# Recognition of a DUF559 protein by a helical minibinder

The target is a DUF559 domain-containing protein from Campylobacter concisus, possibly a single domain of it: MAYAYEKRVPIKEDIYCDFYIPKGKIYIEFWGYEDDEAYIKRKEQKIELYKKYNLNLIEIDNGTISNLDDYLPKRILKFGVSLNL

The starting design is a 92-residue minibinder: QEEELREELEELRDNLDFLVLYRMIRMMARGLRNGEDVDVDAFERQLRARIERFLAQVPPEFRPEFQRIAEERLADALPIARRILEKRRRRQ

Folding the sequences together gives this model.
Amino acid sequence: MAYAYEKRVPIKEDIYCDFYIPKGKIYIEFWGYEDDEAYIKRKEQKIELYKKYNLNLIEIDNGTISNLDDYLPKRILKFGVSLNL
Amino acid sequence: QEEELREELEELRDNLDFLVLYRMIRMMARGLRNGEDVDVDAFERQLRARIERFLAQVPPEFRPEFQRIAEERLADALPIARRILEKRRRRQ
């Protein structure tokens, strides 16, 4: 399964995702600490862009880290990419 | 017969790609947990060890090809891992 790091998202706005999986056109974003208002605003803006362009987004943050082994394969499968694990 | 072999090799390639991708994702996730310090040399050693275990399961006639693919994946991943881990150290 091919993948890319720090890929430019092919939309009008100039944003980059952390990881990209071409097979399902899946963009992966890591969200860090969320107490910073500027950071939260930028995060919300990026999420709205993923929605606006109907892009497949997987979000990884403190809430998903402890269950990553279950979370990530299920989300990848949800976007139509089968993993033979 | 050719189709079955092609599918099997594609599955092996997908498994190798996911192995590397998943380890990179886990490394970044550990950085988000605060206080967990992962050095790039240890990460590389662990990743290479997992790749070696994967290669042992690849039919011998295809191991050289998968070794080359693995080196390409490592060459792509390790500079990024080093940048991520260096960035984390500076913030702490």
């Amino acid at each position: 399964m091919a993948y890319a790091y720090e890929k430019r998202v092919p939309i009008k706005e100039d944003i980059y995702c952390d990881f990209y999986i071409p097979k399902g056109k899946i963009y992966i974003e890591f969200w860090g600490y969320e107490d910073d208002e500027a950071y939260i605003k930028r995060k919300e803006q990026k999420i709205e862009l993923y929605k606006k362009y109907n892009l497949n987004l997987i979000e990884i943050d403190n809430g998903t880290i402890s269950n990553l082994d279950d979370y990530l394969p299920k989300r990848i499968l949800k976007f139509g990419v089968s993993l033979n694990l | 017969q050719e189709e079955e072999l092609r599918e099997e090799l594609e599955e092996l390639r997908d498994n190798l790609d996911f192995l590397v991708l998943y380890r990179m994702i886990r490394m970044m996730a550990r950085g988000l947990r605060n206080g967990e310090d992962v050095d790039v040399d240890a990460f590389e050693r662990q990743l290479r060890a997992r790749i070696e275990r994967f290669l042992a399961q690849v039919p011998p006639e295809f191991r050289p090809e998968f070794q080359r693919i693995a080196e390409e994946r490592l060459a792509d991943a390790l500079p990024i891992a080093r940048r991520i881990l260096e960035k984390r150290r500076r913030r702490q």

The site combines target strand residues Phe19, Ile21 and Phe30 with helical Leu68 and Leu72, bordered by loops. The binder lays its first helix across this hydrophobic surface, while its third helix reaches target Tyr5 and Glu6. Every structure and binding verdict here is computed rather than measured.

Each mutant is compared with the working design, the best so far. Residues belong to the binder unless assigned to the target.

## Asp17Glu and Leu21Arg

With glutamate in place of Asp17 and arginine in place of Leu21, the predicted interaction suffers greatly. Asp17 hydrogen-bonds to the backbone of target Met1, and Leu21 nestles against target Tyr3, Phe19 and Ile21. The mutant cannot be placed reliably. Burying a charge is a plausible cause, although neither substitution is tested alone.

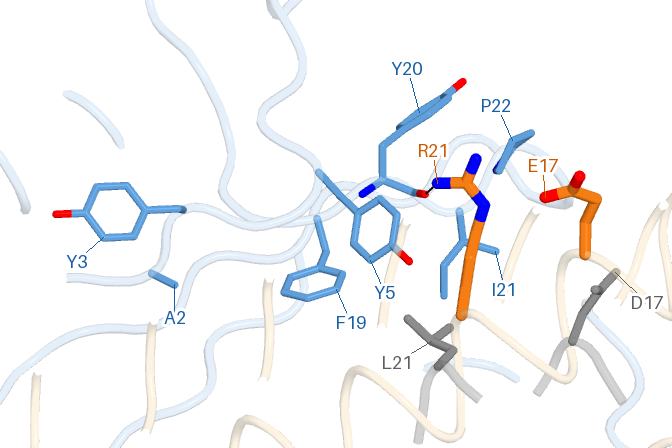
Leu21Arg and Asp17Glu near target Tyr3, Phe19 and Ile21, with old side chains gray, new ones orange and target residues blue. These views use one predicted model apiece and draw its polar contacts as dashes; some don't hold up in repeat predictions, and the text doesn't count them.

## Leu21Trp and Ile25Leu

If tryptophan is introduced in place of Leu21 and leucine in place of Ile25, binding is expected to weaken. Both original residues touch target Phe19, and Ile25 also meets target Phe30, Leu68 and Leu72. No dependable complex emerges, suggesting that shape matters here as well as hydrophobicity.

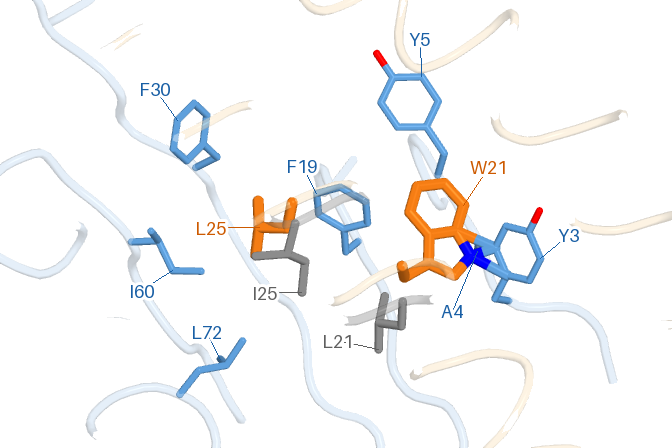
Ile25Leu and Leu21Trp near target Tyr3, Phe19, Phe30 and Leu72.

## Ala77Lys

For lysine in place of Ala77, modelled binding deteriorates. This third-helix alanine rests against target Tyr5, where a long, charged chain may not fit, though the mutant's placement is uncertain.

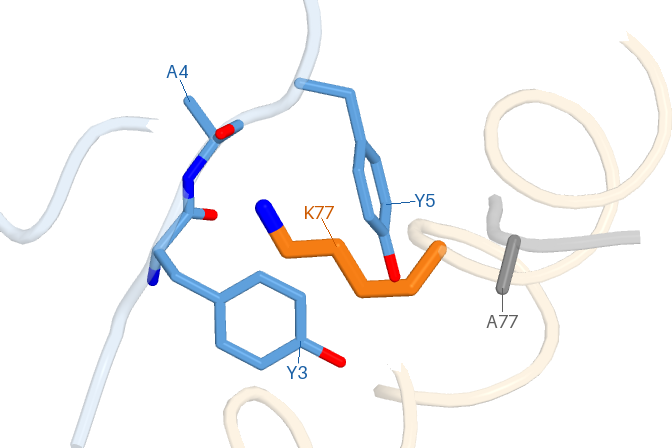
Ala77Lys, laid onto the earlier design's pose, near target Tyr3, Ala4 and Tyr5.

## Asp14Met, Met28Leu and Ile80Leu

With methionine in place of Asp14 and leucine in place of both Met28 and Ile80, predicted binding is down. Methionine cannot reproduce Asp14's hydrogen bond to the target Met1 backbone. The leucines may also disturb Met28's packing with target Asp18, Phe19 and Phe30, and Ile80's with target Tyr5. Without a trustworthy structure, the cause remains open.

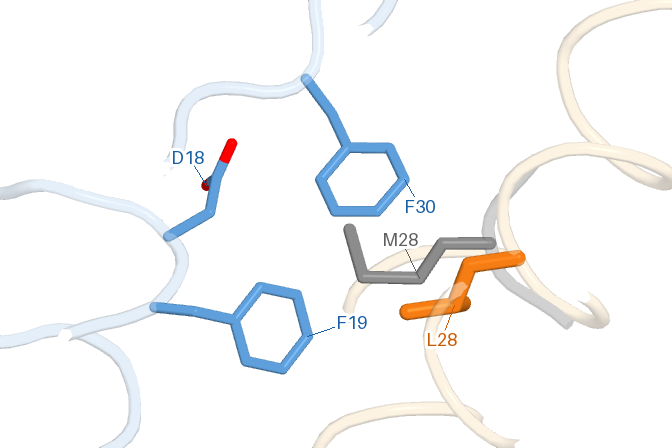
Met28Leu near target Asp18, Phe19 and Phe30.

## Phe18Arg

Arginine in place of Phe18 is predicted to give a looser binder. The original ring lies among target Met1, Leu83 and Leu85, nonpolar neighbours that presumably compensate poorly for stripping water from a charge. No reliable arrangement is found, and the starting sequence remains the working design.

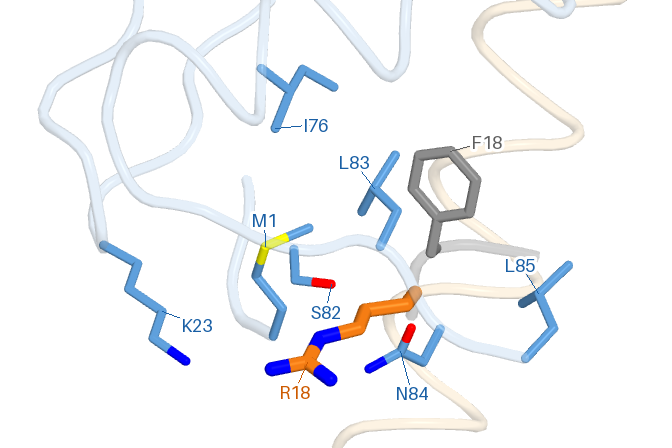
Phe18Arg near target Met1, Leu83 and Leu85.

## Glu11Asp, Arg26Gln and Met28His

With aspartate in place of Glu11, glutamine in place of Arg26 and histidine in place of Met28, the computed interaction benefits. Position 11 loses its hydrogen bond to target Asn84, Gln26 only grazes the target, and His28 retains packing against target Phe19 and Phe30.

Elsewhere, Tyr22 gains a hydrogen bond to the backbone of target Asp69, Ala29 meets target Phe30, and Lys87 forms a salt bridge with target Glu6. The binder may be seated better overall, but no single substitution can take the credit. All three are carried forward.

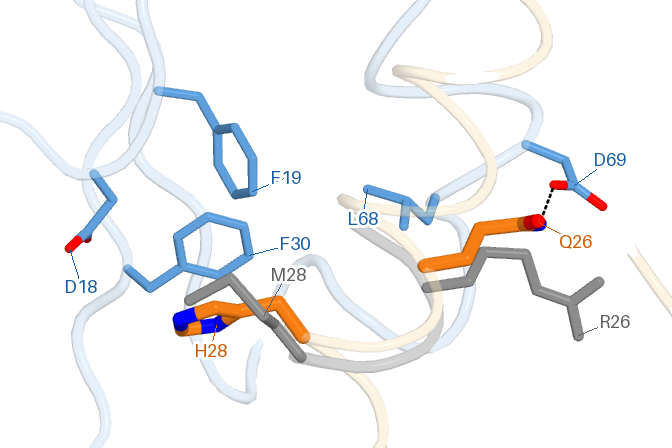
Met28His and Arg26Gln near target Phe19, Phe30, Leu68 and Asp69.

## Tyr22Ile

If isoleucine is introduced in place of Tyr22, the prediction is a large improvement. Tyrosine hydrogen-bonds to target Asp69 and touches target Leu72. Isoleucine gives up those bonds and packs against target Leu68 and Asp69.

Meanwhile, Ile25 exchanges target Phe30 and Leu72 for target strand residues Ile28 and Ile60. The smaller side chain at position 22 may let the helix settle into the hydrophobic surface, outweighing the lost hydrogen bonds. Ile22 joins the working design.

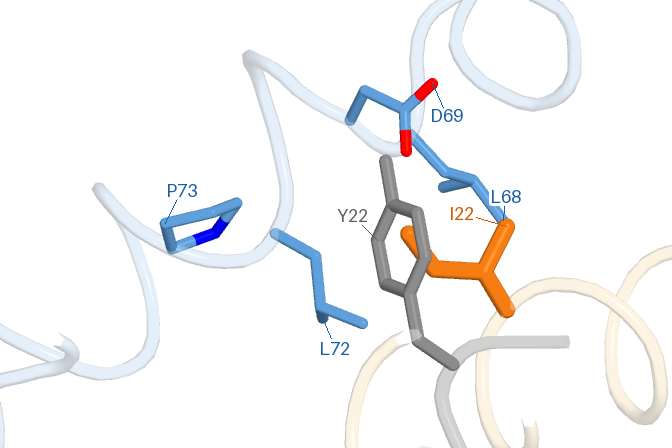
Tyr22Ile near target Leu68, Asp69, Leu72 and Pro73.

## Asp17Thr

For threonine in place of Asp17, modelled binding deteriorates. Threonine keeps the hydrogen bond to the target Met1 backbone and adds contact with target Tyr3. The cost may lie farther away: Phe18 leaves target Leu85, Met24 leaves target Tyr3, and His28 loses the hydrogen bond it now makes to target Tyr5 in the working design.

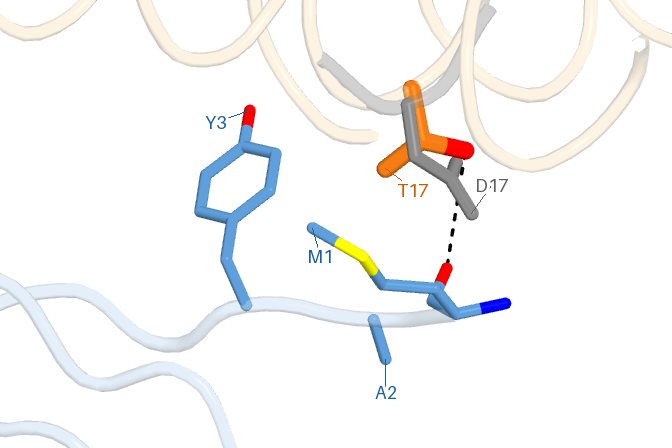
Asp17Thr near target Met1, Ala2 and Tyr3.

## Leu32Ile and Arg33Ile

With isoleucine in place of both Leu32 and Arg33, predicted binding is sharply down. Here, at the first helix's end, Leu32 touches target Phe30 and Arg33 skims target Asn62. The isoleucines extend that packing to target Gly32 and Tyr33, but Gln26 parts from target Ile65 and His28 from target Tyr5. Local gains appear to compromise the neighbouring fit.

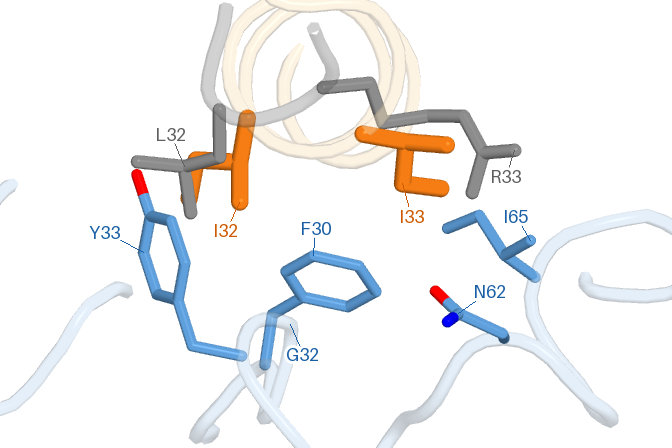
Leu32Ile and Arg33Ile near target Phe30, Tyr33 and Asn62.

## Ala29Lys

Lysine in place of Ala29 is expected to give a much looser binder. Both residues contact target Phe30 and Ile65, but the mutant loses Gln26's packing with target Ile65 and His28's hydrogen bond to target Tyr5. This nonpolar spot probably accommodates a methyl group more readily than a long, charged chain.

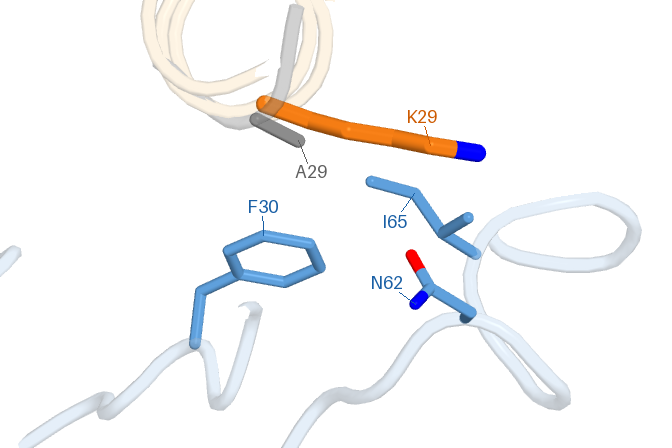
Ala29Lys near target Phe30, Asn62 and Ile65.

## Glu8Gln, Met27Phe and Lys87Ala

With glutamine in place of Glu8, phenylalanine in place of Met27 and alanine in place of Lys87, the predicted interaction suffers. Positions 8 and 27 make no lasting target contact before or after. Alanine forfeits Lys87's salt bridge to target Glu6 and hydrogen bond to target Tyr5, a likely but unisolated cause. Asp14 and His28 also lose hydrogen bonds to the target.

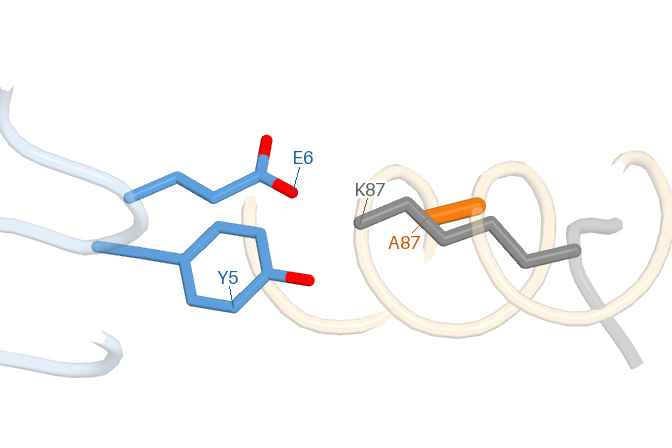
Lys87Ala near target Tyr5 and Glu6.

## Leu32Arg, Arg68Ala and Arg88Ala

If arginine is introduced in place of Leu32 and alanine in place of both Arg68 and Arg88, essentially no change in binding is predicted. Arg32 preserves contact with target Phe30 and adds a backbone hydrogen bond with target Tyr33, to no evident net benefit. Positions 68 and 88 stay out of steady contact. The mutant is set aside.

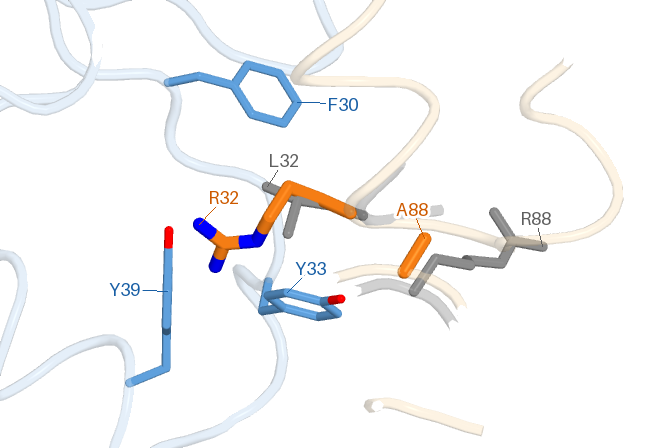
Leu32Arg and Arg88Ala, shown with target Phe30, Tyr33 and Tyr39.

## Leu32Arg and Arg33Asn

For arginine in place of Leu32 and asparagine in place of Arg33, modelled binding improves. Arg32 still lies against target Phe30, while its charged tip forms a salt bridge with target Asp18 and a hydrogen bond with target Tyr39. Asn33 touches target Tyr33 and hydrogen-bonds to target Asn62, which Arg33 only brushes.

Because the preceding mutant carries Arg32 without a gain, its value seems to depend on context, perhaps on the smaller, neutral neighbour. Both substitutions enter the working design.

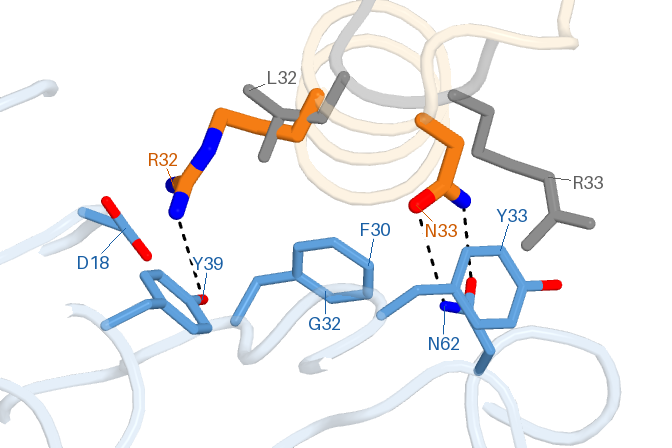
Leu32Arg and Arg33Asn near target Asp18, Phe30, Tyr33, Tyr39 and Asn62.

## Met24Leu

With leucine in place of Met24, predicted binding is down. Either side chain touches target Tyr3 and Phe19, yet Asp14 loses a salt bridge to target Lys23, and His28 its hydrogen bond to target Tyr5. Branched leucine may seat the helix differently from flexible methionine.

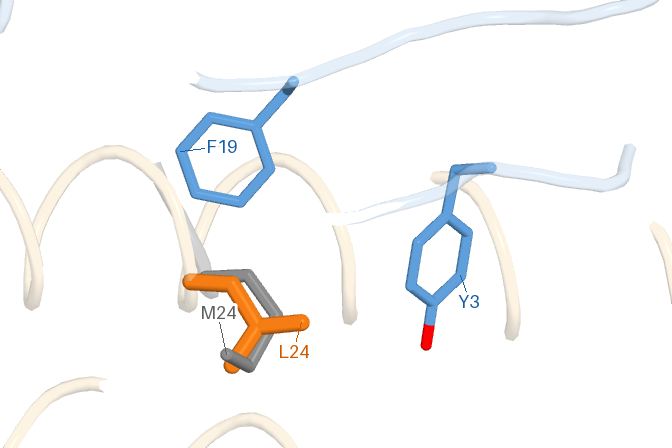
Met24Leu near target Tyr3 and Phe19.

## Leu21Met, Ala29Glu and Ala77His

Methionine in place of Leu21, glutamate in place of Ala29 and histidine in place of Ala77 are predicted to give a far looser binder. Leu21 occupies the hydrophobic centre, while Ala77 by now only grazes target Tyr3. No credible complex is obtained. Glutamate against target Phe30 and Ile65 is a suspect, echoing lysine at position 29, but all three substitutions could contribute.

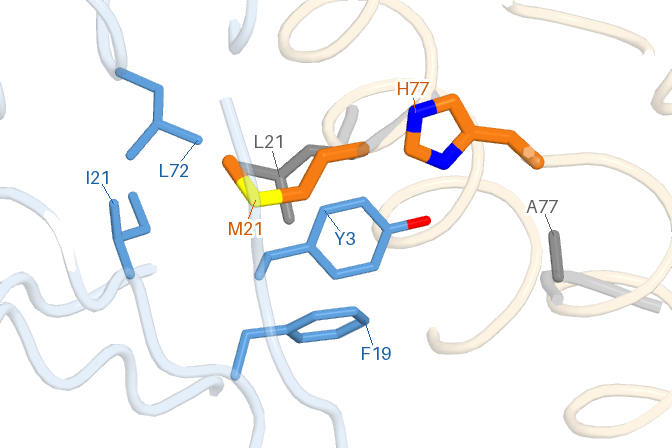
Leu21Met and Ala77His near target Tyr3, Phe19, Ile21 and Leu72.

## Phe66Ile and Glu86Asp

With isoleucine in place of Phe66 and aspartate in place of Glu86, the computed interaction suffers. Neither third-helix position consistently touches the target in either design. Asp14 loses contact with target Leu83, but the contacts offer little explanation.

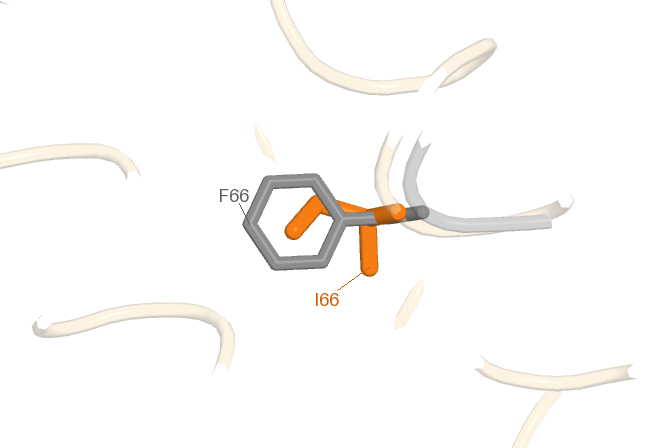
Phe66Ile, with no target residue close enough to be drawn.

## The resulting design

The best design carries Asp11, Ile22, Gln26, His28, Arg32 and Asn33, and is predicted to bind far better than the start: QEEELREELEDLRDNLDFLVLIRMIQMHARGRNNGEDVDVDAFERQLRARIERFLAQVPPEFRPEFQRIAEERLADALPIARRILEKRRRRQ

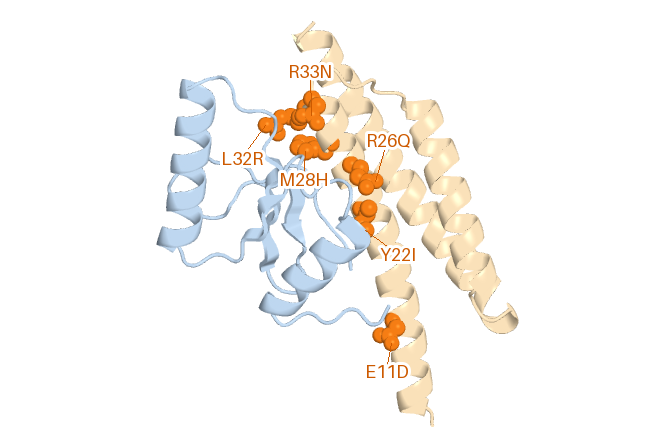
The whole final complex, with the target pale blue, the binder pale orange and side chains that differ from the start as orange spheres.

## What the target asks of a binder

The predictions favor a closely fitted hydrophobic stripe on the first helix. Phe18 lies against target Leu83 and Leu85, while Leu21, Met24 and Ile25 gather around target Phe19. Compact Ile22, the clearest single gain, meets target Leu68 and Leu72, and small Ala29 fits beside target Phe30 and Ile65.

Around this stripe, they favor polar partners: Asp14 and Asp17 for the target Met1 backbone, His28 for target Tyr5 and Asp18, and Arg32 paired with Asn33 for target Asp18, Tyr39 and Asn62. On the third helix, basic Arg83 and Lys87 complement target Glu6.

They disfavor arginine at position 18, lysine at 29 or 77 and, less certainly, charge or extra bulk at 21. Even conservative substitutions warrant caution when they disturb distant contacts, especially the hydrogen bond from His28 to target Tyr5, whose loss repeatedly accompanies weaker predicted binding.